A binder to this bacterial Hpt domain-containing protein has to reconcile two kinds of chemistry on one largely helical surface. Tyrosine rings and aliphatic side chains offer nonpolar area to cover, but close beside them lie charged groups that are costly to strip of water unless they receive a polar partner. The binder here is a nanobody (VHH) of 125 residues, altered in steps, each made on the running best and compared with it. Nothing was measured at the bench: the structures and the effects on binding all come from computational prediction.

Target sequence: MTGDGLSSPVDLSYLQEYTDGDTEMIASLLDVFRETVSESLEVLKSAIQDPSMASWKSAAHKLKGAAGYVGATHMKALCDTAQNMDEGTLEEKQARFNEILYSYERVTLFLKERKL

Starting nanobody: QVQLVETGGGLVQAGGSLRLSCAASGRLTDEIIVAWFRQAPGTEREFVALILSEDLILYADSVKGRFVISRDNDKNMAYLQMNSLKSEDTAIYYCGARRYDPRHIGGKPSRYAYWGQGTQVTVSS

This is the structural model for those sequences.
Amino acid sequence: MTGDGLSSPVDLSYLQEYTDGDTEMIASLLDVFRETVSESLEVLKSAIQDPSMASWKSAAHKLKGAAGYVGATHMKALCDTAQNMDEGTLEEKQARFNEILYSYERVTLFLKERKL
Amino acid sequence: QVQLVETGGGLVQAGGSLRLSCAASGRLTDEIIVAWFRQAPGTEREFVALILSEDLILYADSVKGRFVISRDNDKNMAYLQMNSLKSEDTAIYYCGARRYDPRHIGGKPSRYAYWGQGTQVTVSS
Repeated sequence: MTGDGLSSPVDLSYLQEYTDGDTEMIASLLDVFRETVSESLEVLKSAIQDPSMASWKSAAHKLKGAAGYVGATHMKALCDTAQNMDEGTLEEKQARFNEILYSYERVTLFLKERKL
Repeated sequence: QVQLVETGGGLVQAGGSLRLSCAASGRLTDEIIVAWFRQAPGTEREFVALILSEDLILYADSVKGRFVISRDNDKNMAYLQMNSLKSEDTAIYYCGARRYDPRHIGGKPSRYAYWGQGTQVTVSS
């Protein structure tokens, strides 16, 4: 990962400040993040087929919040875009879901490489 | 401004359960973190759990899987359900409250402006 500040899946400096550098607190926060994302991604995926946007927006909102708490700013932005959809075709929702899933996979790999 | 009162402490055998309550005099809104800390004699006050919402709940490693924090904003109450208690859980338990700041989650006692008087929990072996 370059030090130029572009493309990091997680802002570790944010996490350090947010938790007052408490490594146990960081670990707890990341556990909550993984649990929330796992559950909310399932809901978001199921909502692709739902012509109502209610479940879609609710899941996207939870994903956005979880990404924000851990400094996953790119993932948060993708979730914000999904949350703000007033309507969407199946194809459009599938594309937003795939982008969010990919961003989560990047976050997961980034954290694994750092033993977090 | 906000007064907090803890109740529910007491003596319990190891393996038992207790439920602590924290009553707030002011309104507990979505902007208020409520946390539980505990202090054993000769130690510093340590983090136990915090809650902002159902989507942001954190636990200390020592209590994960055994304790459950919750809140009821309509009743201005927060709770700590303590299961599978161990002698190491013996302490005075304090509830604290602070306004959520997105720059600081608030795992340290110094981040909290409002505290209850504490309630004693004693776990006998």

Numbering is sequential along each chain and follows no antibody scheme. In the starting model, the nanobody's CDR2 meets the target's Y69 and a patch formed by M25, S28, L29 and V32. CDR3 lies along the target's Y14, Y18, T19 and D20, and the framework reaches its E24, M25, S28 and D31.

## Step 1: D55V+I105L

The interaction made by the D55V+I105L variant is predicted to gain strength over the running best, at this point the starting design. In CDR2, D55 only grazes the target's V32, K62 and Y69, whereas valine settles against T36, K62 and Y69. In CDR3, L105 retains the isoleucine's backbone-to-backbone hydrogen bond with the target's Y18 and its contact with Y18 and M25, but lets go of T19. The binder's L52 and Y100 also come to rest on the target's Y69, while its Y59 loses a backbone hydrogen bond to the target's S28.

A small nonpolar group plausibly suits the surroundings of that tyrosine better than a carboxylate does, but neither change is tried alone, so the credit cannot be divided. Both are carried forward.

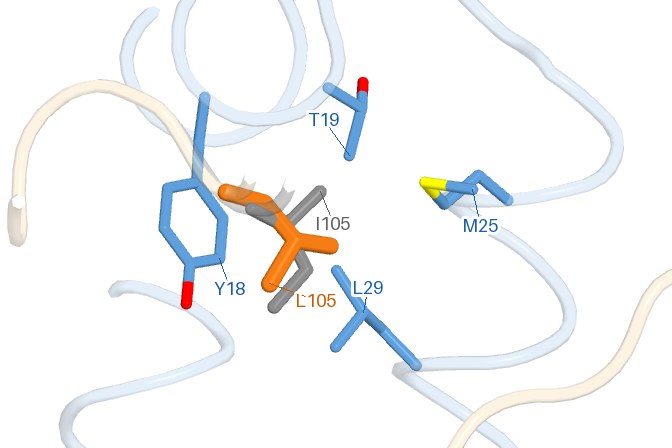
I105L beside the target's Y18, T19, M25 and L29, with the old side chain in gray, the new one in orange and target residues in blue. Each close-up shows one of several predicted models, with close polar atoms joined by dashes; the discussion ignores those that don't recur across predictions.

## Step 2: H104N

The modelled interaction between the target and the H104N variant suffers. The CDR3 histidine lies against the target's E17, while asparagine forms hydrogen bonds to the backbone of E17 and to D20. Exposed hydrogen bonds often gain little, since they replace bonds to water, and here they may not repay the loss of the ring's contact. H104 stays.

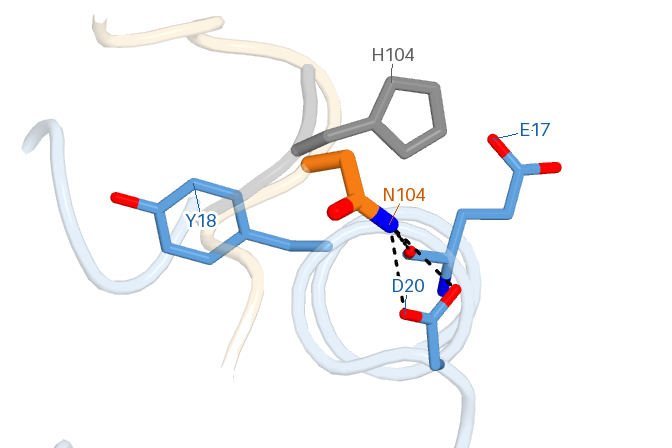
H104N with the target's E17, Y18 and D20.

## Step 3: K108R

The K108R variant's predicted binding to the target underperforms the running best by a wide margin. In CDR3, lysine rests against D20, a loop residue of the target. Arginine keeps that contact and adds a hydrogen bond to the backbone of D20, so the contacts do not explain the loss. The change is dropped.

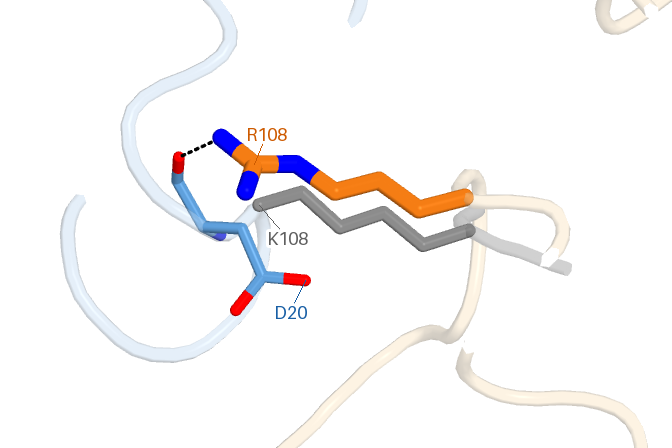
K108R next to the target's D20.

## Step 4: Y100H

For the Y100H variant, we'd expect binding to be stronger than the running best's. Like the tyrosine it replaces in CDR3, histidine hydrogen-bonds to the target's Y18 and lies against both Y18 and Y69. The new contact appears elsewhere, as the binder's E54 draws up against the target's K62. A smaller ring that is still aromatic and polar may let the loops seat more closely, although the similar local contacts leave this uncertain. Y100H joins the running best.

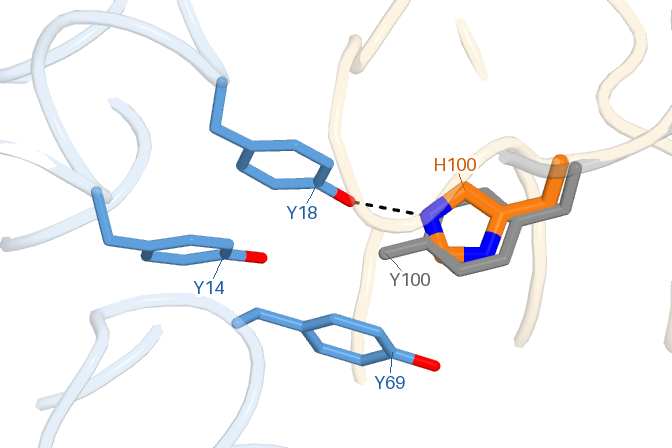
Y100H among the target's Y14, Y18 and Y69.

## Step 5: E54I

Consider E54I, which is predicted to hurt binding to the target. The CDR2 glutamate lies along the target's K62 and forms a salt bridge with it. Isoleucine has no charge to offer and makes only glancing contact with the lysine. The loss of that pairing is the likely cause, and E54 is retained.

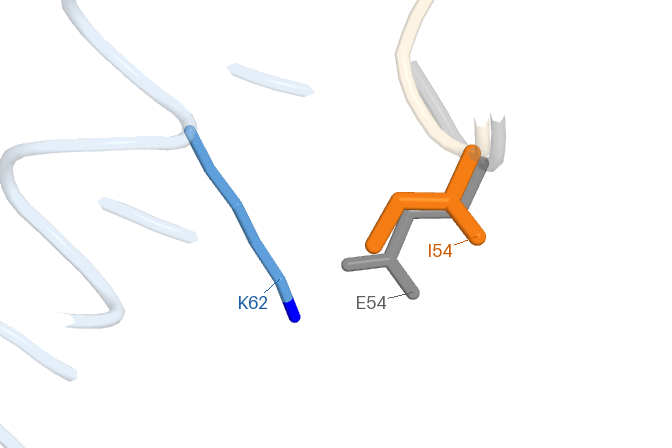
E54I opposite the target's K62.

## Step 6: S53D

When S53D is introduced into the running best, computed binding to the target improves. Serine at this CDR2 position hardly reaches the target's Y69, whereas aspartate both lies against it and hydrogen-bonds to it. The binder's V55 also gains contact with the target's A66. A carboxylate is a good acceptor for a tyrosine hydroxyl, and the added reach probably helps to anchor the loop. S53D is carried forward.

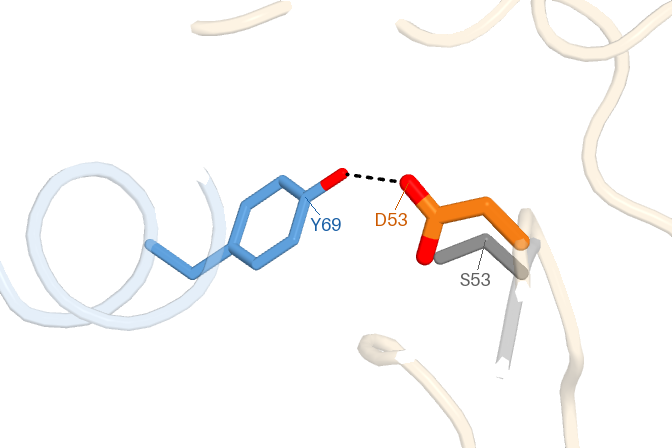
S53D beside the target's Y69.

## Step 7: L52W+L56F

The interaction made by the L52W+L56F variant is predicted to lose much strength against the running best. Both CDR2 leucines touch the target's Y69, as do their aromatic replacements, and F56 also reaches the target's L29. However, the binder's D53 loses its hydrogen bond to Y69, and V55 comes away from the target's T36 and K62. The added bulk seems to displace neighbouring residues, though this step alone cannot say which ring is responsible. Neither change is kept.

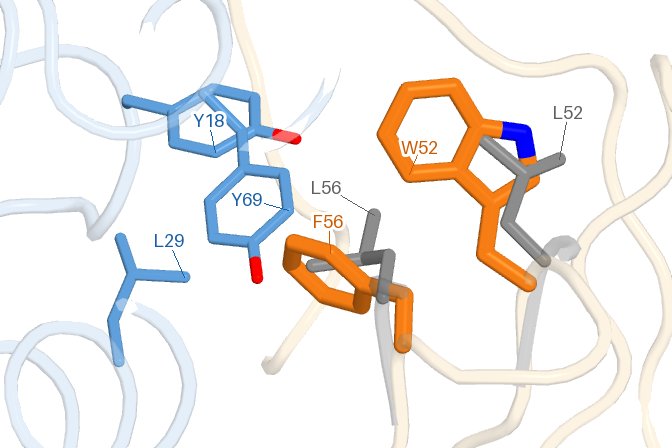
L52W+L56F around the target's Y18, L29 and Y69.

## Step 8: L56F

The predicted interaction between the target and the L56F variant suffers badly. Phenylalanine extends the leucine's contact with the target's Y69 to Y18 and L29. Yet the hydrogen bond from the binder's D53 to Y69 again disappears, and V55 parts from the target's A66 and Y69. L56F is therefore sufficient for a large predicted loss, which leaves the effect of L52W alone unknown. A side chain can evidently gain contacts of its own while its neighbours lose theirs. L56 stays.

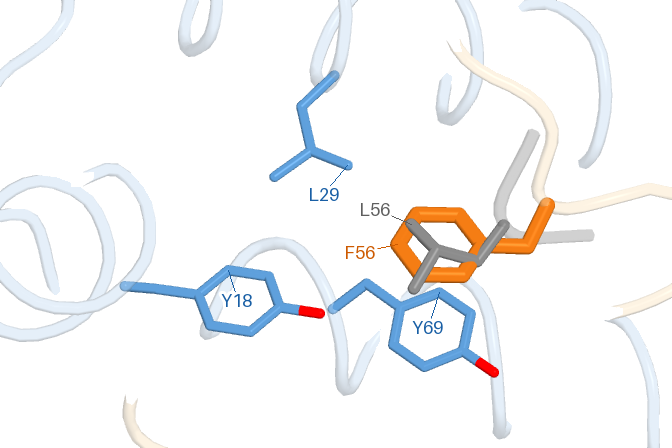
L56F with the target's Y18, L29 and Y69.

## Step 9: R103Y

The R103Y variant's modelled binding to the target roughly parallels the running best. In CDR3, arginine forms a salt bridge with the target's E17, and tyrosine trades this for contact with the target's Y14. The two interactions may be of similar worth, or neither may contribute much. With no clear gain, R103 remains.

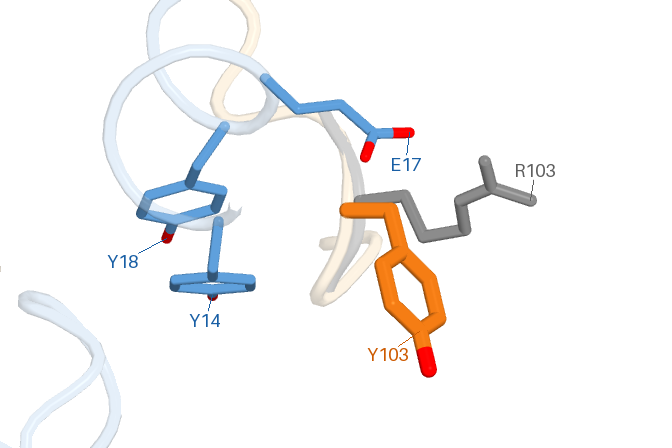
R103Y near the target's Y14, E17 and Y18.

## Step 10: V55W

For the V55W variant, we'd expect binding to be far weaker than the running best's. Valine fits among the target's T36, K62, A66 and Y69. Tryptophan still touches T36, K62 and Y69 but loses A66, the smallest of these residues. The indole is probably too large to sit as deeply against the helices, so nonpolar character alone is not enough here. V55 is retained.

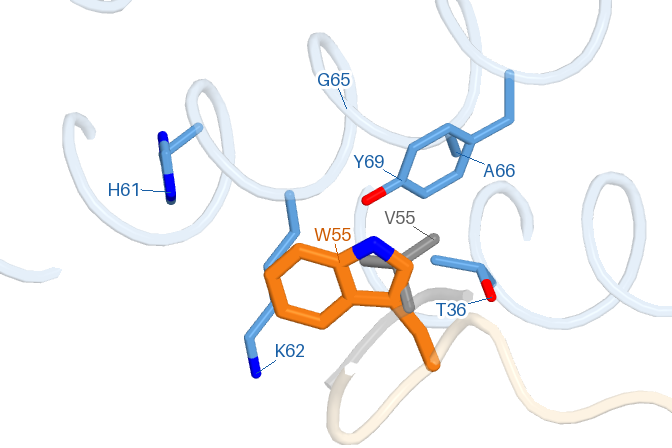
V55W among the target's T36, H61, K62, G65, A66 and Y69.

## Step 11: E54D+D101L

Turning to E54D+D101L, the pair is predicted to hurt binding to the target. Aspartate at CDR2 position 54 keeps the negative charge and still touches the target's K62, but the shorter side chain forms no salt bridge. At CDR3 position 101, aspartate and leucine alike only brush the target's Y18. The missing salt bridge would agree with the result for E54I, although D101L may contribute too. Both changes are discarded.

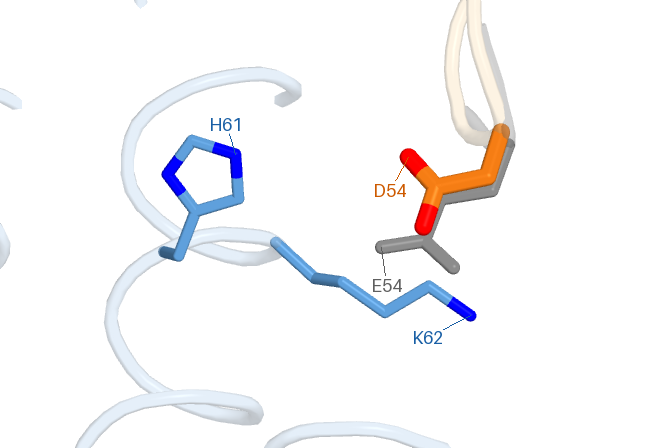
E54D beside the target's H61 and K62.

## Step 12: H100L

When H100L is introduced into the running best, predicted binding to the target declines sharply. Histidine hydrogen-bonds to the target's Y18 and touches both Y18 and Y69, whereas leucine holds no stable contact with the target at all. Since tyrosine also made those contacts, this CDR3 position appears to need a flat ring capable of hydrogen bonding, preferably a compact one. H100 stays.

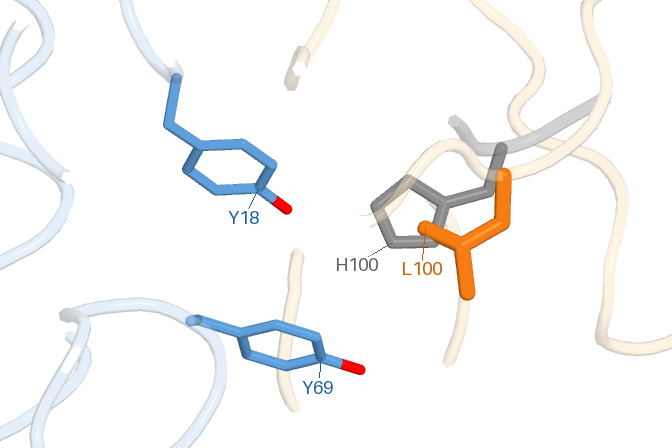
H100L with the target's Y18 and Y69.

## Step 13: Y59L

The interaction made by the Y59L variant is predicted to keep about the strength of the running best. Tyrosine and leucine at this CDR2 position both merely skim the target's S28, so the exchange probably has little to alter at the interface. Y59 is left in place.

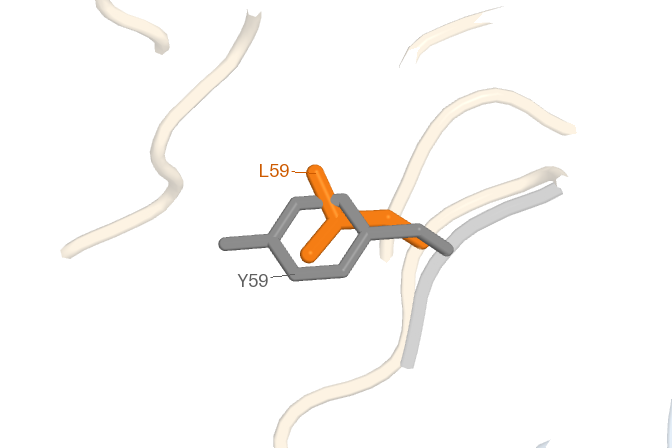
Y59L, with no target residue near enough to be drawn.

## Step 14: L56R+G107Y

The computed interaction between the target and the L56R+G107Y variant suffers greatly. In CDR3, G107 scarcely meets the target's M25, while tyrosine lies against T19 and M25 and hydrogen-bonds to the backbone of T19. The binder's L105 also gains contact with the target's L29, and K108 forms a salt bridge with its D20.

In CDR2, R56 touches the target's Y69 as leucine did, but L52 and V55 lose contact with that tyrosine and D53 loses its hydrogen bond to it. The resemblance to L56F suggests that a larger residue at position 56 again unsettles the loop, though the two changes are not separated. Neither is carried forward.

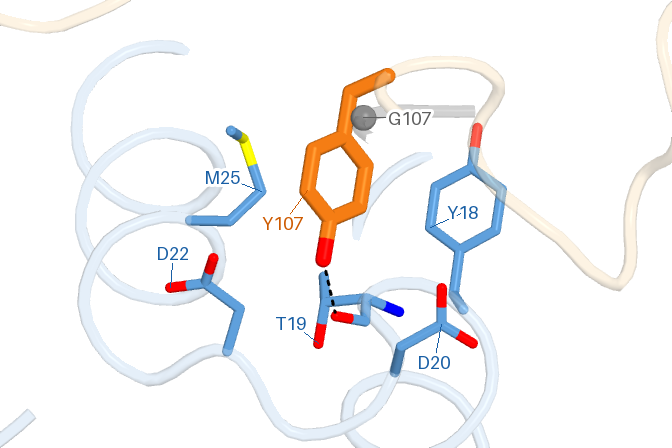
G107Y beside the target's Y18, T19, D20, D22 and M25.

## Step 15: K108R

The K108R variant's predicted binding to the target is about level with the running best, which has acquired Y100H and S53D since step 3. Arginine again keeps the lysine's contact with the target's D20 and hydrogen-bonds to its backbone, and this time it also forms a salt bridge with D20. That bridge may help to explain the milder result, which suggests that the effect of a change depends on the design receiving it. In neither setting is arginine favored, and K108 stays.

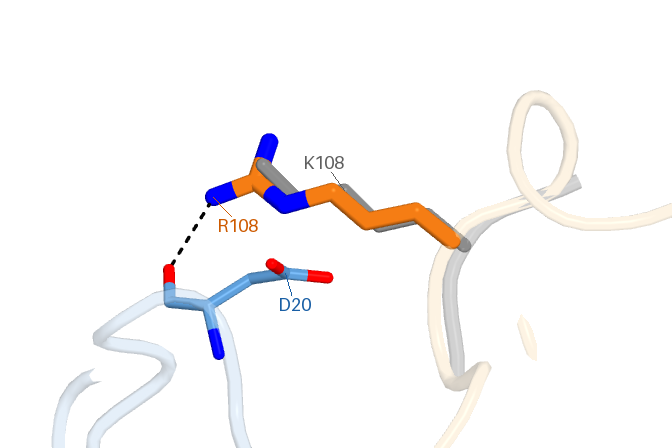
K108R alongside the target's D20.

## The design and its target

The best design overall carries S53D+D55V+Y100H+I105L. Its interface is modelled with confidence, and it is predicted to bind far better than the starting nanobody.

Final sequence: QVQLVETGGGLVQAGGSLRLSCAASGRLTDEIIVAWFRQAPGTEREFVALILDEVLILYADSVKGRFVISRDNDKNMAYLQMNSLKSEDTAIYYCGARRHDPRHLGGKPSRYAYWGQGTQVTVSS

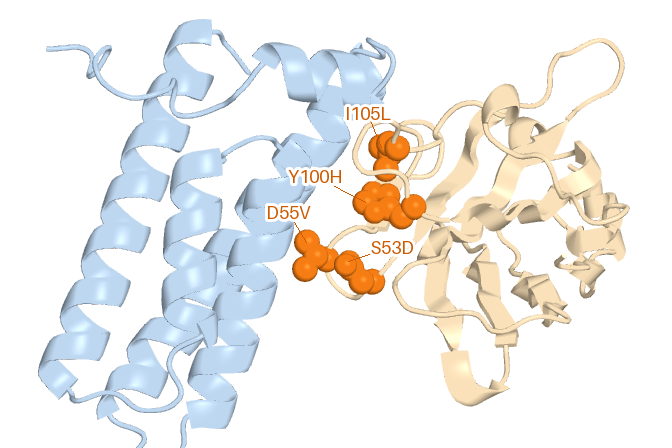
The whole final complex, with the target in pale blue, the binder in pale orange and the side chains that differ from the start as orange spheres.

The predictions favor a close fit around the target's Y69 and Y18. The binder's L52, D53, V55 and L56 gather at Y69, and H100 spans both tyrosines. The preferred side chains are a hydrogen-bond acceptor with aspartate's reach at 53, a small nonpolar group at 55, leucine at 56 and a compact polar ring at 100. Beside these, the binder's L105 holds the target's Y18 and M25, and the binder's F47 and L58, never varied, cover the patch around M25.

Among the other contacts, the predictions favor glutamate at 54, long enough to pair with the target's K62, and histidine over asparagine at 104. The binder's K108 and R111 meet the target's D20, with no advantage seen for arginine at 108, while positions 59 and 103 tolerate the replacements tried. What the predictions disfavor is added bulk at 55 or 56, an aliphatic residue at 100, loss of the salt bridge at 54, and new contacts that come at the expense of the arrangement around the target's Y69.